Scientist: The target is a metal-binding protein from Alphaproteobacteria: MLAIGFAALSPLASLPARAAAIRGTAYKAPGCNCCDLWADHMREAGFDIRMFEDTDLAVRKIRHGITSDLASCHTALIDGYVVEGHVPAKFVRRLLSERPEGVAGISVPGMPVGTPGMPGPKAGPVDVLAFGNGRPKVYATF

The starting design is a 75-residue minibinder: DRAVLREAYSIQMQNYAQQMLQSRKASPRLRREVRRLYREYQRINADPELDPERLARLERVRRRMRRLYERLQRR

Here is the predicted structure of the unmutated complex.
Amino acid sequence: MLAIGFAALSPLASLPARAAAIRGTAYKAPGCNCCDLWADHMREAGFDIRMFEDTDLAVRKIRHGITSDLASCHTALIDGYVVEGHVPAKFVRRLLSERPEGVAGISVPGMPVGTPGMPGPKAGPVDVLAFGNGRPKVYATF
Amino acid sequence: DRAVLREAYSIQMQNYAQQMLQSRKASPRLRREVRRLYREYQRINADPELDPERLARLERVRRRMRRLYERLQRR
Repeated sequence: MLAIGFAALSPLASLPARAAAIRGTAYKAPGCNCCDLWADHMREAGFDIRMFEDTDLAVRKIRHGITSDLASCHTALIDGYVVEGHVPAKFVRRLLSERPEGVAGISVPGMPVGTPGMPGPKAGPVDVLAFGNGRPKVYATF
Repeated sequence: DRAVLREAYSIQMQNYAQQMLQSRKASPRLRREVRRLYREYQRINADPELDPERLARLERVRRRMRRLYERLQRR
């Protein structure tokens, strides 16, 4: 009768573990190049952003609570939050870390020069607005 | 409903105007036309009760803005 003592077999090479990226889905009008540049900024920060064209983007924005004072050229859905426009990745991370009560999302309204995906120098401070319950509030300024 | 559609169209007009006014491809003539159309749209759309003639004018302005946007994208 064969007595079987097995030492643990560990044939596994030390392959680097791939960090899980935070997934997001973003929507833009056809031909919006600044939207793609914003997505690249997010990918460099460790997000997995999939960009889709949507010819009914304004209707989508309203469904997500984006009014005209919040609106930008693209709308992203990231880990249960709405991210509207050229928001720096660090504020998206802060949002996901804090998960503030009553917040459905954050927005950089319009397309301010010098924000992620909008090359050129900033003309001044840019507010990131939090929205969801009541009037939008300044979440951050950069 | 009608209020929802007016808000959606207002967002569409805002996005077209912003993209064209910030485009390097937009001539000064195009920029002036875009600003004129957007101001006209905002003025008419500020009235909470619009008669059919003003609603038709909003639609014509919106279609004109969209055509300018599409033409700029083809350049």

How does it sit?

Colleague: Mostly on its first helix. Binder Ile11 nestles among target Ala58, Lys61, Ile62, Thr67, Ser68 and Ala71, while Glu7, Gln14, Asn15, Gln22 and, from the third helix, Tyr69 hydrogen-bond to the target's backbone. All structures and outcomes here are computed predictions, not measurements.

Scientist: The first step changes binder Asn15 to Lys and Gln22 to Met. They bond to target Ser72 and Met111 respectively. Is predicted binding tighter, looser or the same?

Colleague: Looser, with no reliable placement of the binder. Losing those hydrogen bonds may matter, but neither edit can be singled out.

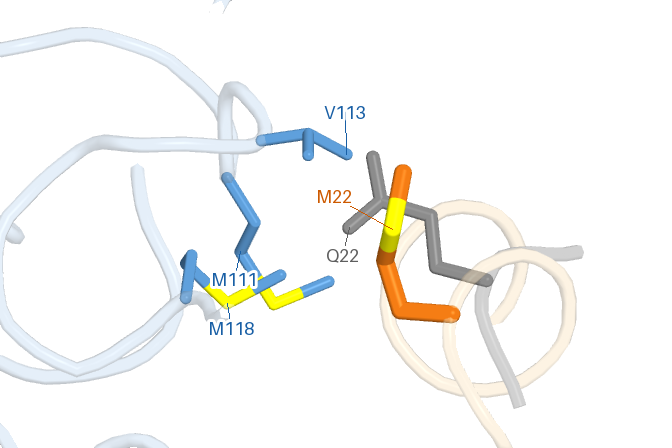
Gln22 to Met near target Met111, Val113 and Met118, with the old side chain gray, the new orange and target residues blue. Dashes in these pictures mark polar contacts in a single prediction; the text goes by what most predictions agree on, which may be fewer bonds.

Scientist: Is the interaction likely to be reinforced by Gln22 to His alone, at that Met111 contact?

Colleague: Yes, greatly, and this becomes the template, the design later edits build on. The hydrogen bond goes, as does binder Asn15's, but histidine lies against target Met111 and Met118, and binder Gln18 reaches Gly110. A flat ring probably suits these methionines.

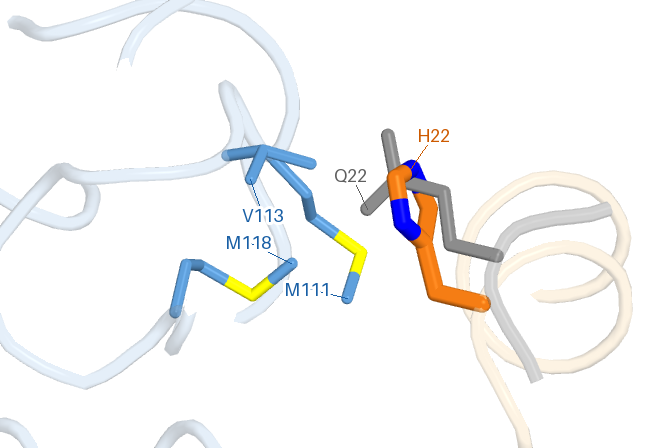
Gln22 to His, with target Met111, Val113 and Met118.

Scientist: Binder Ser10 grazes target Ser68. How is predicted binding affected by Ser10 to Arg?

Colleague: It isn't, really, so the template stays. Arginine also just grazes Ser68, suggesting a peripheral position, though binder Gln18 loses its packing.

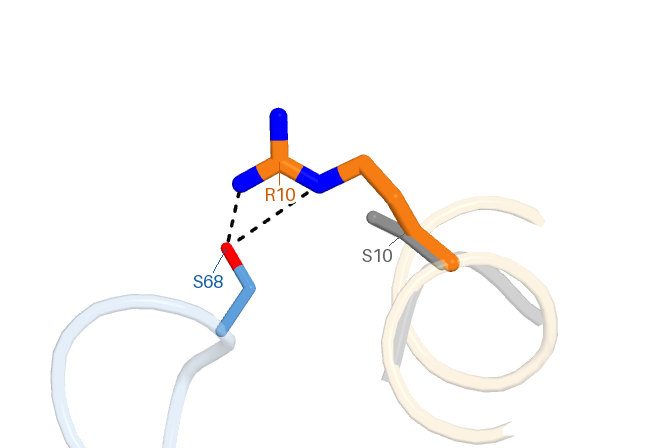
Ser10 to Arg beside target Ser68.

Scientist: Binder Val4 brushes target Ile62, and Tyr69 bonds to Pro30's backbone. Is Val4 to Lys with Tyr69 to Leu a predicted upgrade?

Colleague: No, a large downgrade, without a dependable pose. Leucine cannot donate that hydrogen bond, though the lysine may contribute too.

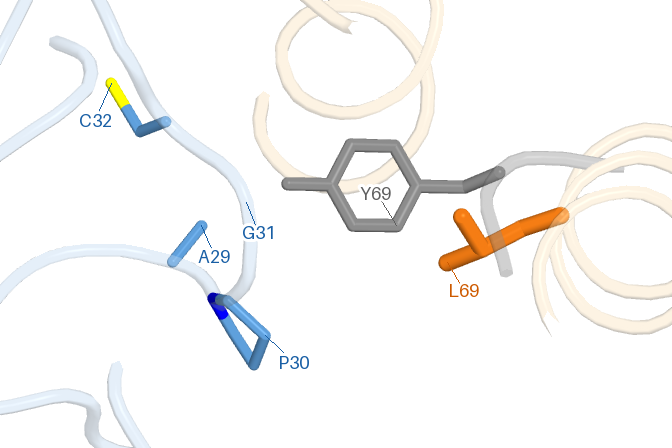
Tyr69 to Leu near target Ala29, Pro30, Gly31 and Cys32.

Scientist: Binder Gln18 rests on target Gly110 and Met111. What's the computed verdict on Gln18 to Tyr?

Colleague: Much looser, and the binder finds no convincing position. The ring may be too bulky so close to that loop.

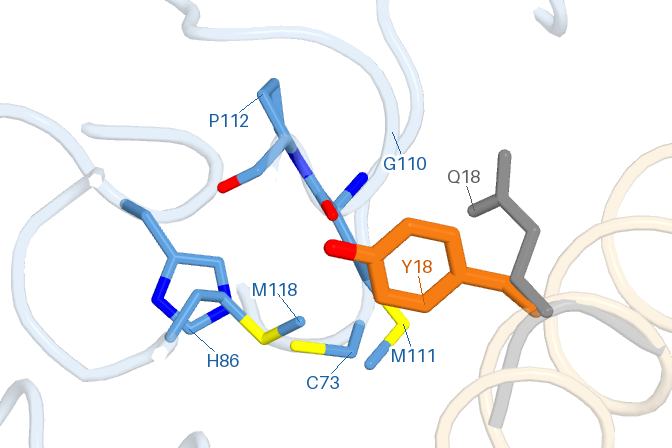
Gln18 to Tyr, overlaid on the earlier pose, near target Gly110, Met111 and Pro112.

Scientist: In the template, binder Ala8 lightly touches target Ala58 and Ile62. Is Ala8 to Phe likely to reinforce the interaction?

Colleague: No, it likely undermines it badly, leaving the pose uncertain. There is probably too little room between the helices for a rigid ring.

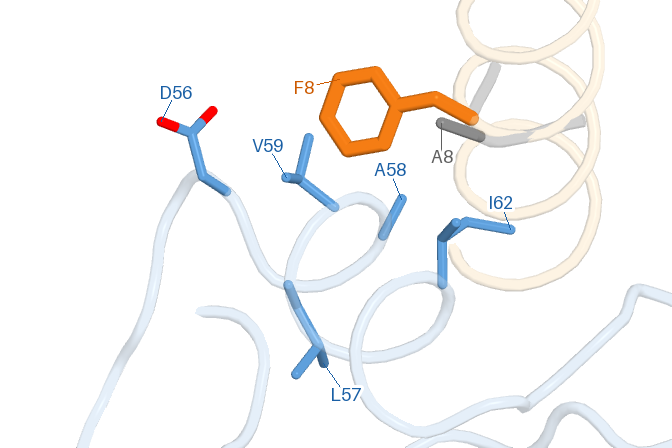
Ala8 to Phe, overlaid on the earlier pose, near target Ala58, Val59 and Ile62.

Scientist: Binder Glu7 packs against target Ile62 and bonds to Ser68, and Ile11 fills the neighboring hollow. How do Glu7 to Thr and Ile11 to Leu affect modelled binding?

Colleague: Negatively. The binder shifts, with Thr7 against target Ser68 and Leu11 against Ser72 and Met111. Glutamate's reach, isoleucine's shape or both may hold the original alignment.

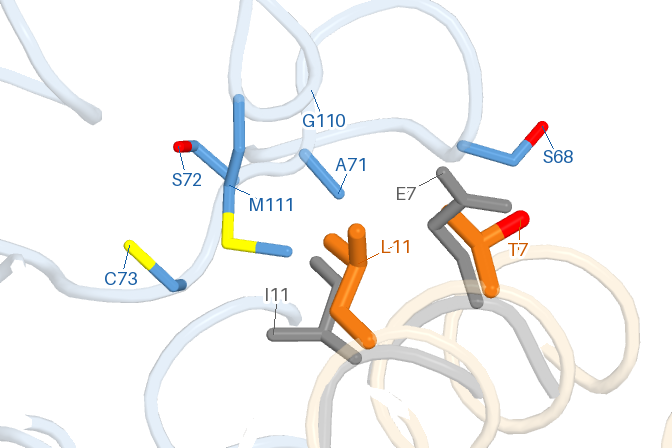
Ile11 to Leu and Glu7 to Thr near target Ser68, Ser72 and Met111, with the old binder overlaid on the new pose.

Scientist: Is binder Glu7 to Asp with Tyr69 to Val a predicted upgrade? Those are the residues bonding to target Ser68 and Pro30.

Colleague: No, a steep downgrade, with no trustworthy pose. Aspartate keeps the charge but is shorter, and valine has no hydroxyl, so both bonds may fail.

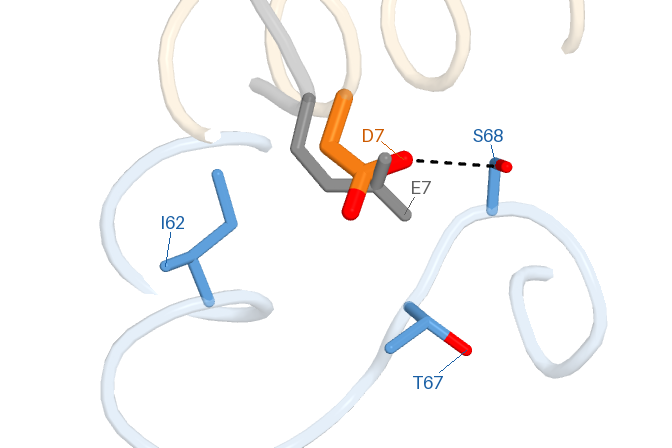
Glu7 to Asp beside target Ile62, Thr67 and Ser68.

Scientist: Next come binder Glu7 to Gln, Asn15 to Glu, Gln19 to Met and Tyr69 to Phe. Besides those same two bonds, Asn15 skims target Ala29, Leu57, Ser72 and Cys73, and Gln19 contacts Cys32, Cys73 and Met111. The predicted verdict?

Colleague: Looser. Glu15 forms a salt bridge with target Lys61, and Met19 adds Ala29, but binder positions 7, 14 and 69 lose their backbone bonds. Those losses plausibly outweigh the gains.

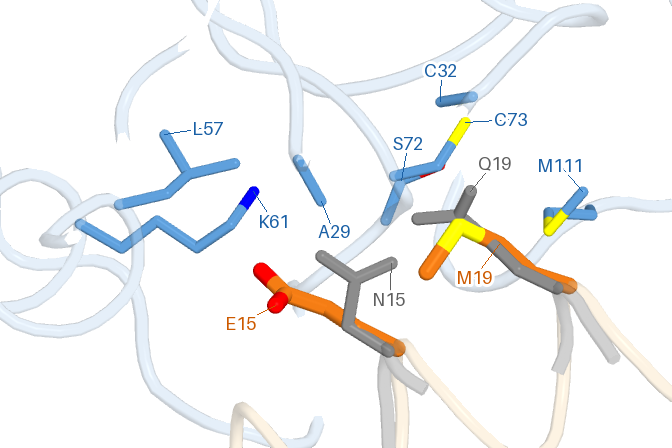
Gln19 to Met and Asn15 to Glu near target Ala29, Cys32, Lys61, Cys73 and Met111.

Scientist: Binder Ala8 and Gln12 skim target Ala58, Ile11 occupies its hollow, and Gln14 bonds to Ser68. Are Ala8 to Thr, Ile11 to Val, Gln12 to Thr and Gln14 to Arg likely to reinforce the interaction?

Colleague: No, they likely undermine it. The pose changes: Val11 moves to target Ser72, Cys73 and Met111, and Arg14 to Met111. Both variants replacing Ile11 shift, hinting that it anchors the helix, though neither isolates it.

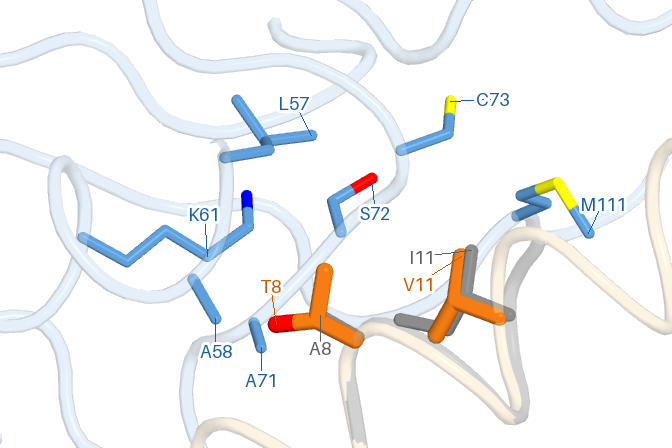
Ile11 to Val and Ala8 to Thr near target Ala58, Lys61, Ser72 and Met111, with the old binder overlaid on the new pose.

Scientist: At those light Ala58 contacts, how do binder Ala8 to Phe and Gln12 to Phe affect predicted binding?

Colleague: Very negatively, and no clear pose emerges. Phe8 does this alone, so we learn little about Phe12.

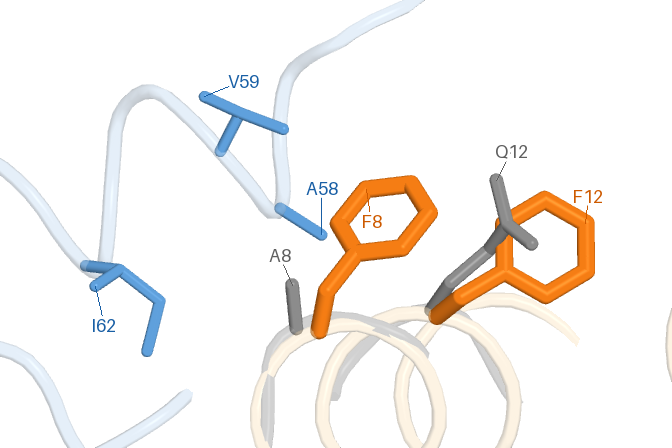
Ala8 to Phe and Gln12 to Phe, overlaid on the earlier pose, near target Ala58, Val59 and Ile62.

Scientist: Is binder Ala8 to Glu with Asn15 to Ser a predicted upgrade? The old residues only brush the target, around Ala58 and Ser72.

Colleague: No, a sideways move, and the template stays. Glu8 grazes target Ala58, Val59 and Ile62, while Ser15 makes no lasting contact. Flexible glutamate can perhaps bend away where phenylalanine cannot.

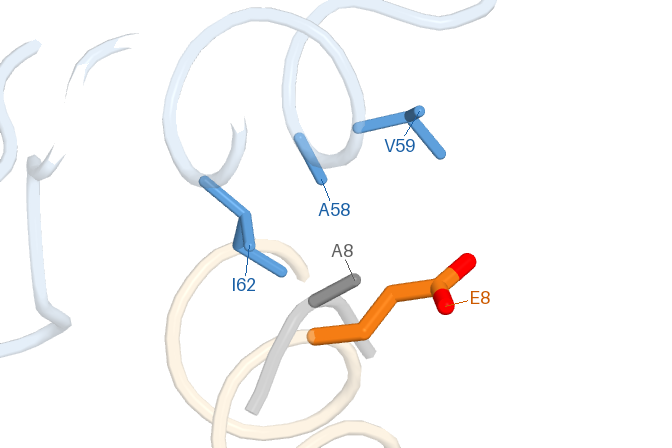
Ala8 to Glu beside target Ala58, Val59 and Ile62.

Scientist: Binder Gln14 bonds to target Ser68, while Ala46, on the second helix, has no steady contact. What's the computed verdict on Gln14 to Lys with Ala46 to Glu?

Colleague: Tighter, and both enter the template. Lys14 bonds to the backbones of Ser68 and Ala71, and binder Gln12 settles against Ala58. Lysine's amine suits exposed carbonyl oxygens and Glu46 stays off the interface, so lysine is the likelier cause, though not tested alone.

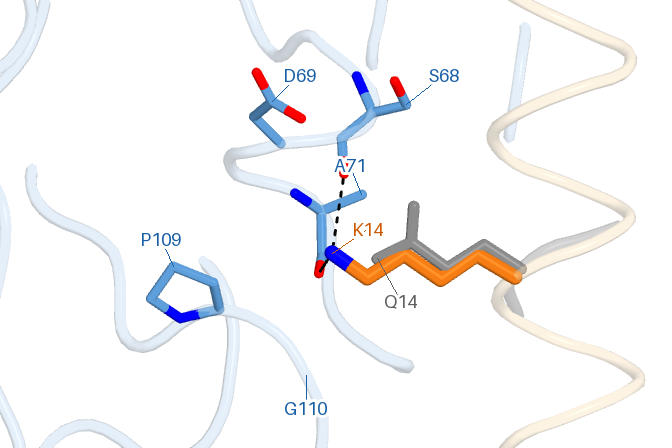
Gln14 to Lys beside target Ser68, Asp69 and Ala71.

Scientist: Is the interaction likely to be reinforced by binder Gln12 to Asp, at that Ala58 contact?

Colleague: Yes, likely reinforced, and the edit is kept. Asp12 only brushes Ala58, while binder Gln19 packs against Cys73. These contacts don't really explain the gain.

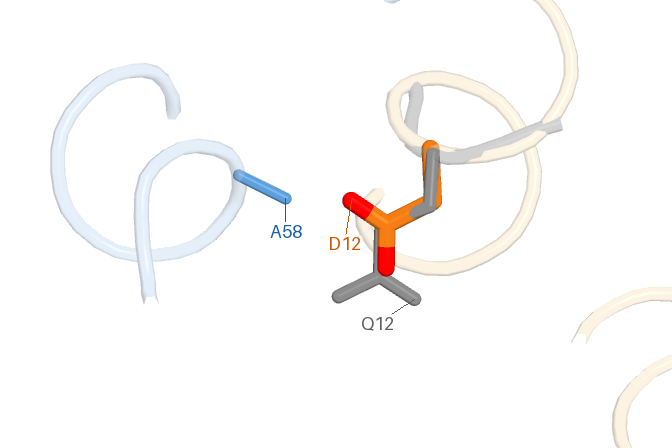
Gln12 to Asp beside target Ala58.

Scientist: Now binder Ala8 to Val, Asn15 to Ile, Gln19 to Met and Asp51 to Thr. The first two touch lightly near target Ala58 and Ser72, Gln19 meets Cys32, Cys73 and Met111, and Asp51 sits in a loop without steady contact. How is modelled binding affected?

Colleague: Positively, and all four carry forward. Val8 meets target Val59, Ile15 covers Ser72 and Cys73, and Met19 adds Ala29, while Thr51 stays clear. Binder Lys14 also bonds to Asp69's backbone, and Tyr16 reaches Ala29. Added nonpolar packing probably helps, but no single edit can take the credit.

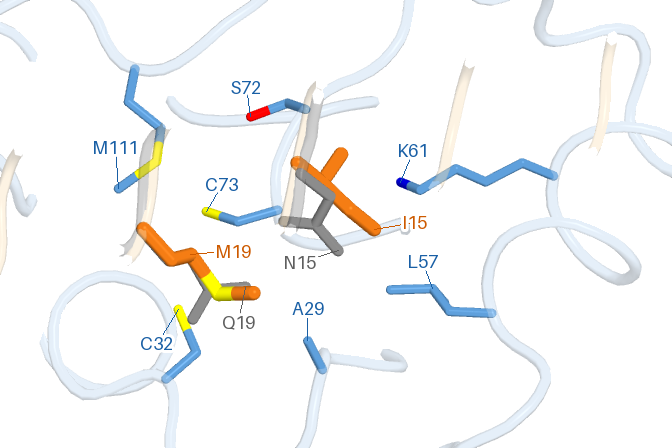
Gln19 to Met and Asn15 to Ile near target Ala29, Cys32, Ser72, Cys73 and Met111.

Scientist: Binder Lys14 now bonds to target Ser68, Asp69 and Ala71, and Tyr69 still to Pro30. Is Lys14 to Glu with Tyr69 to Arg a predicted upgrade?

Colleague: No, a downgrade. Arg69 preserves the Pro30 bond, but Glu14 merely grazes Ser68. A carboxylate cannot donate hydrogen bonds to carbonyls, making it the likelier culprit.

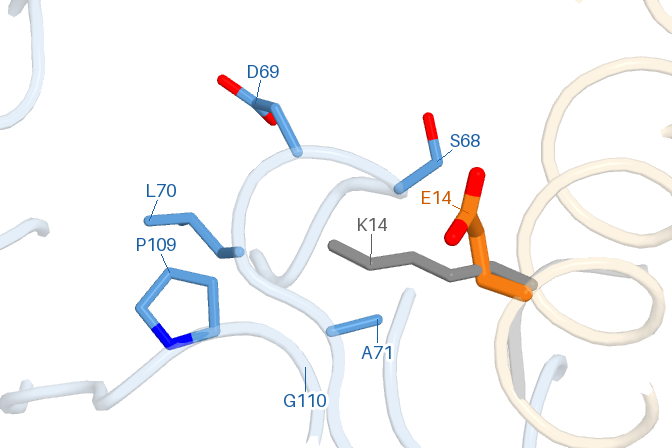
Lys14 to Glu beside target Ser68, Asp69 and Ala71.

Scientist: Which design is best overall?

Colleague: The template with Val8, Asp12, Lys14, Ile15, Met19, His22, Glu46 and Thr51, predicted to bind far better than the start, with a confidently modelled interface: DRAVLREVYSIDMKIYAQMMLHSRKASPRLRREVRRLYREYQRINEDPELTPERLARLERVRRRMRRLYERLQRR

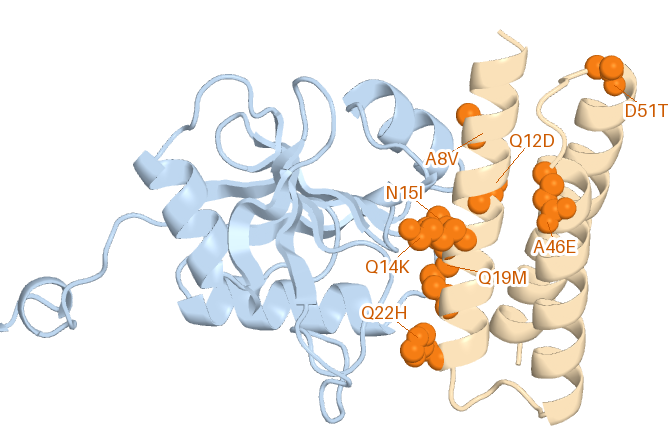
The final complex, target pale blue and binder pale orange, with side chains that differ from the start as orange spheres.

Scientist: So what does this target want?

Colleague: The predictions favor a helix with binder Ile11 in the hollow between target Ala58 and Ala71, flanked by Glu7 and Lys14 bonding to the backbone around Ser68. They favor modest nonpolar side chains at binder positions 8, 15 and 19, histidine at 22 against the target's methionines, and short Asp at 12. Binder position 69 seems to need a hydrogen-bond donor for target Pro30. They disfavor Phe at 8 and Tyr at 18 and, less certainly because those edits come in groups, replacing Glu7 or Ile11 or putting an acid at 14.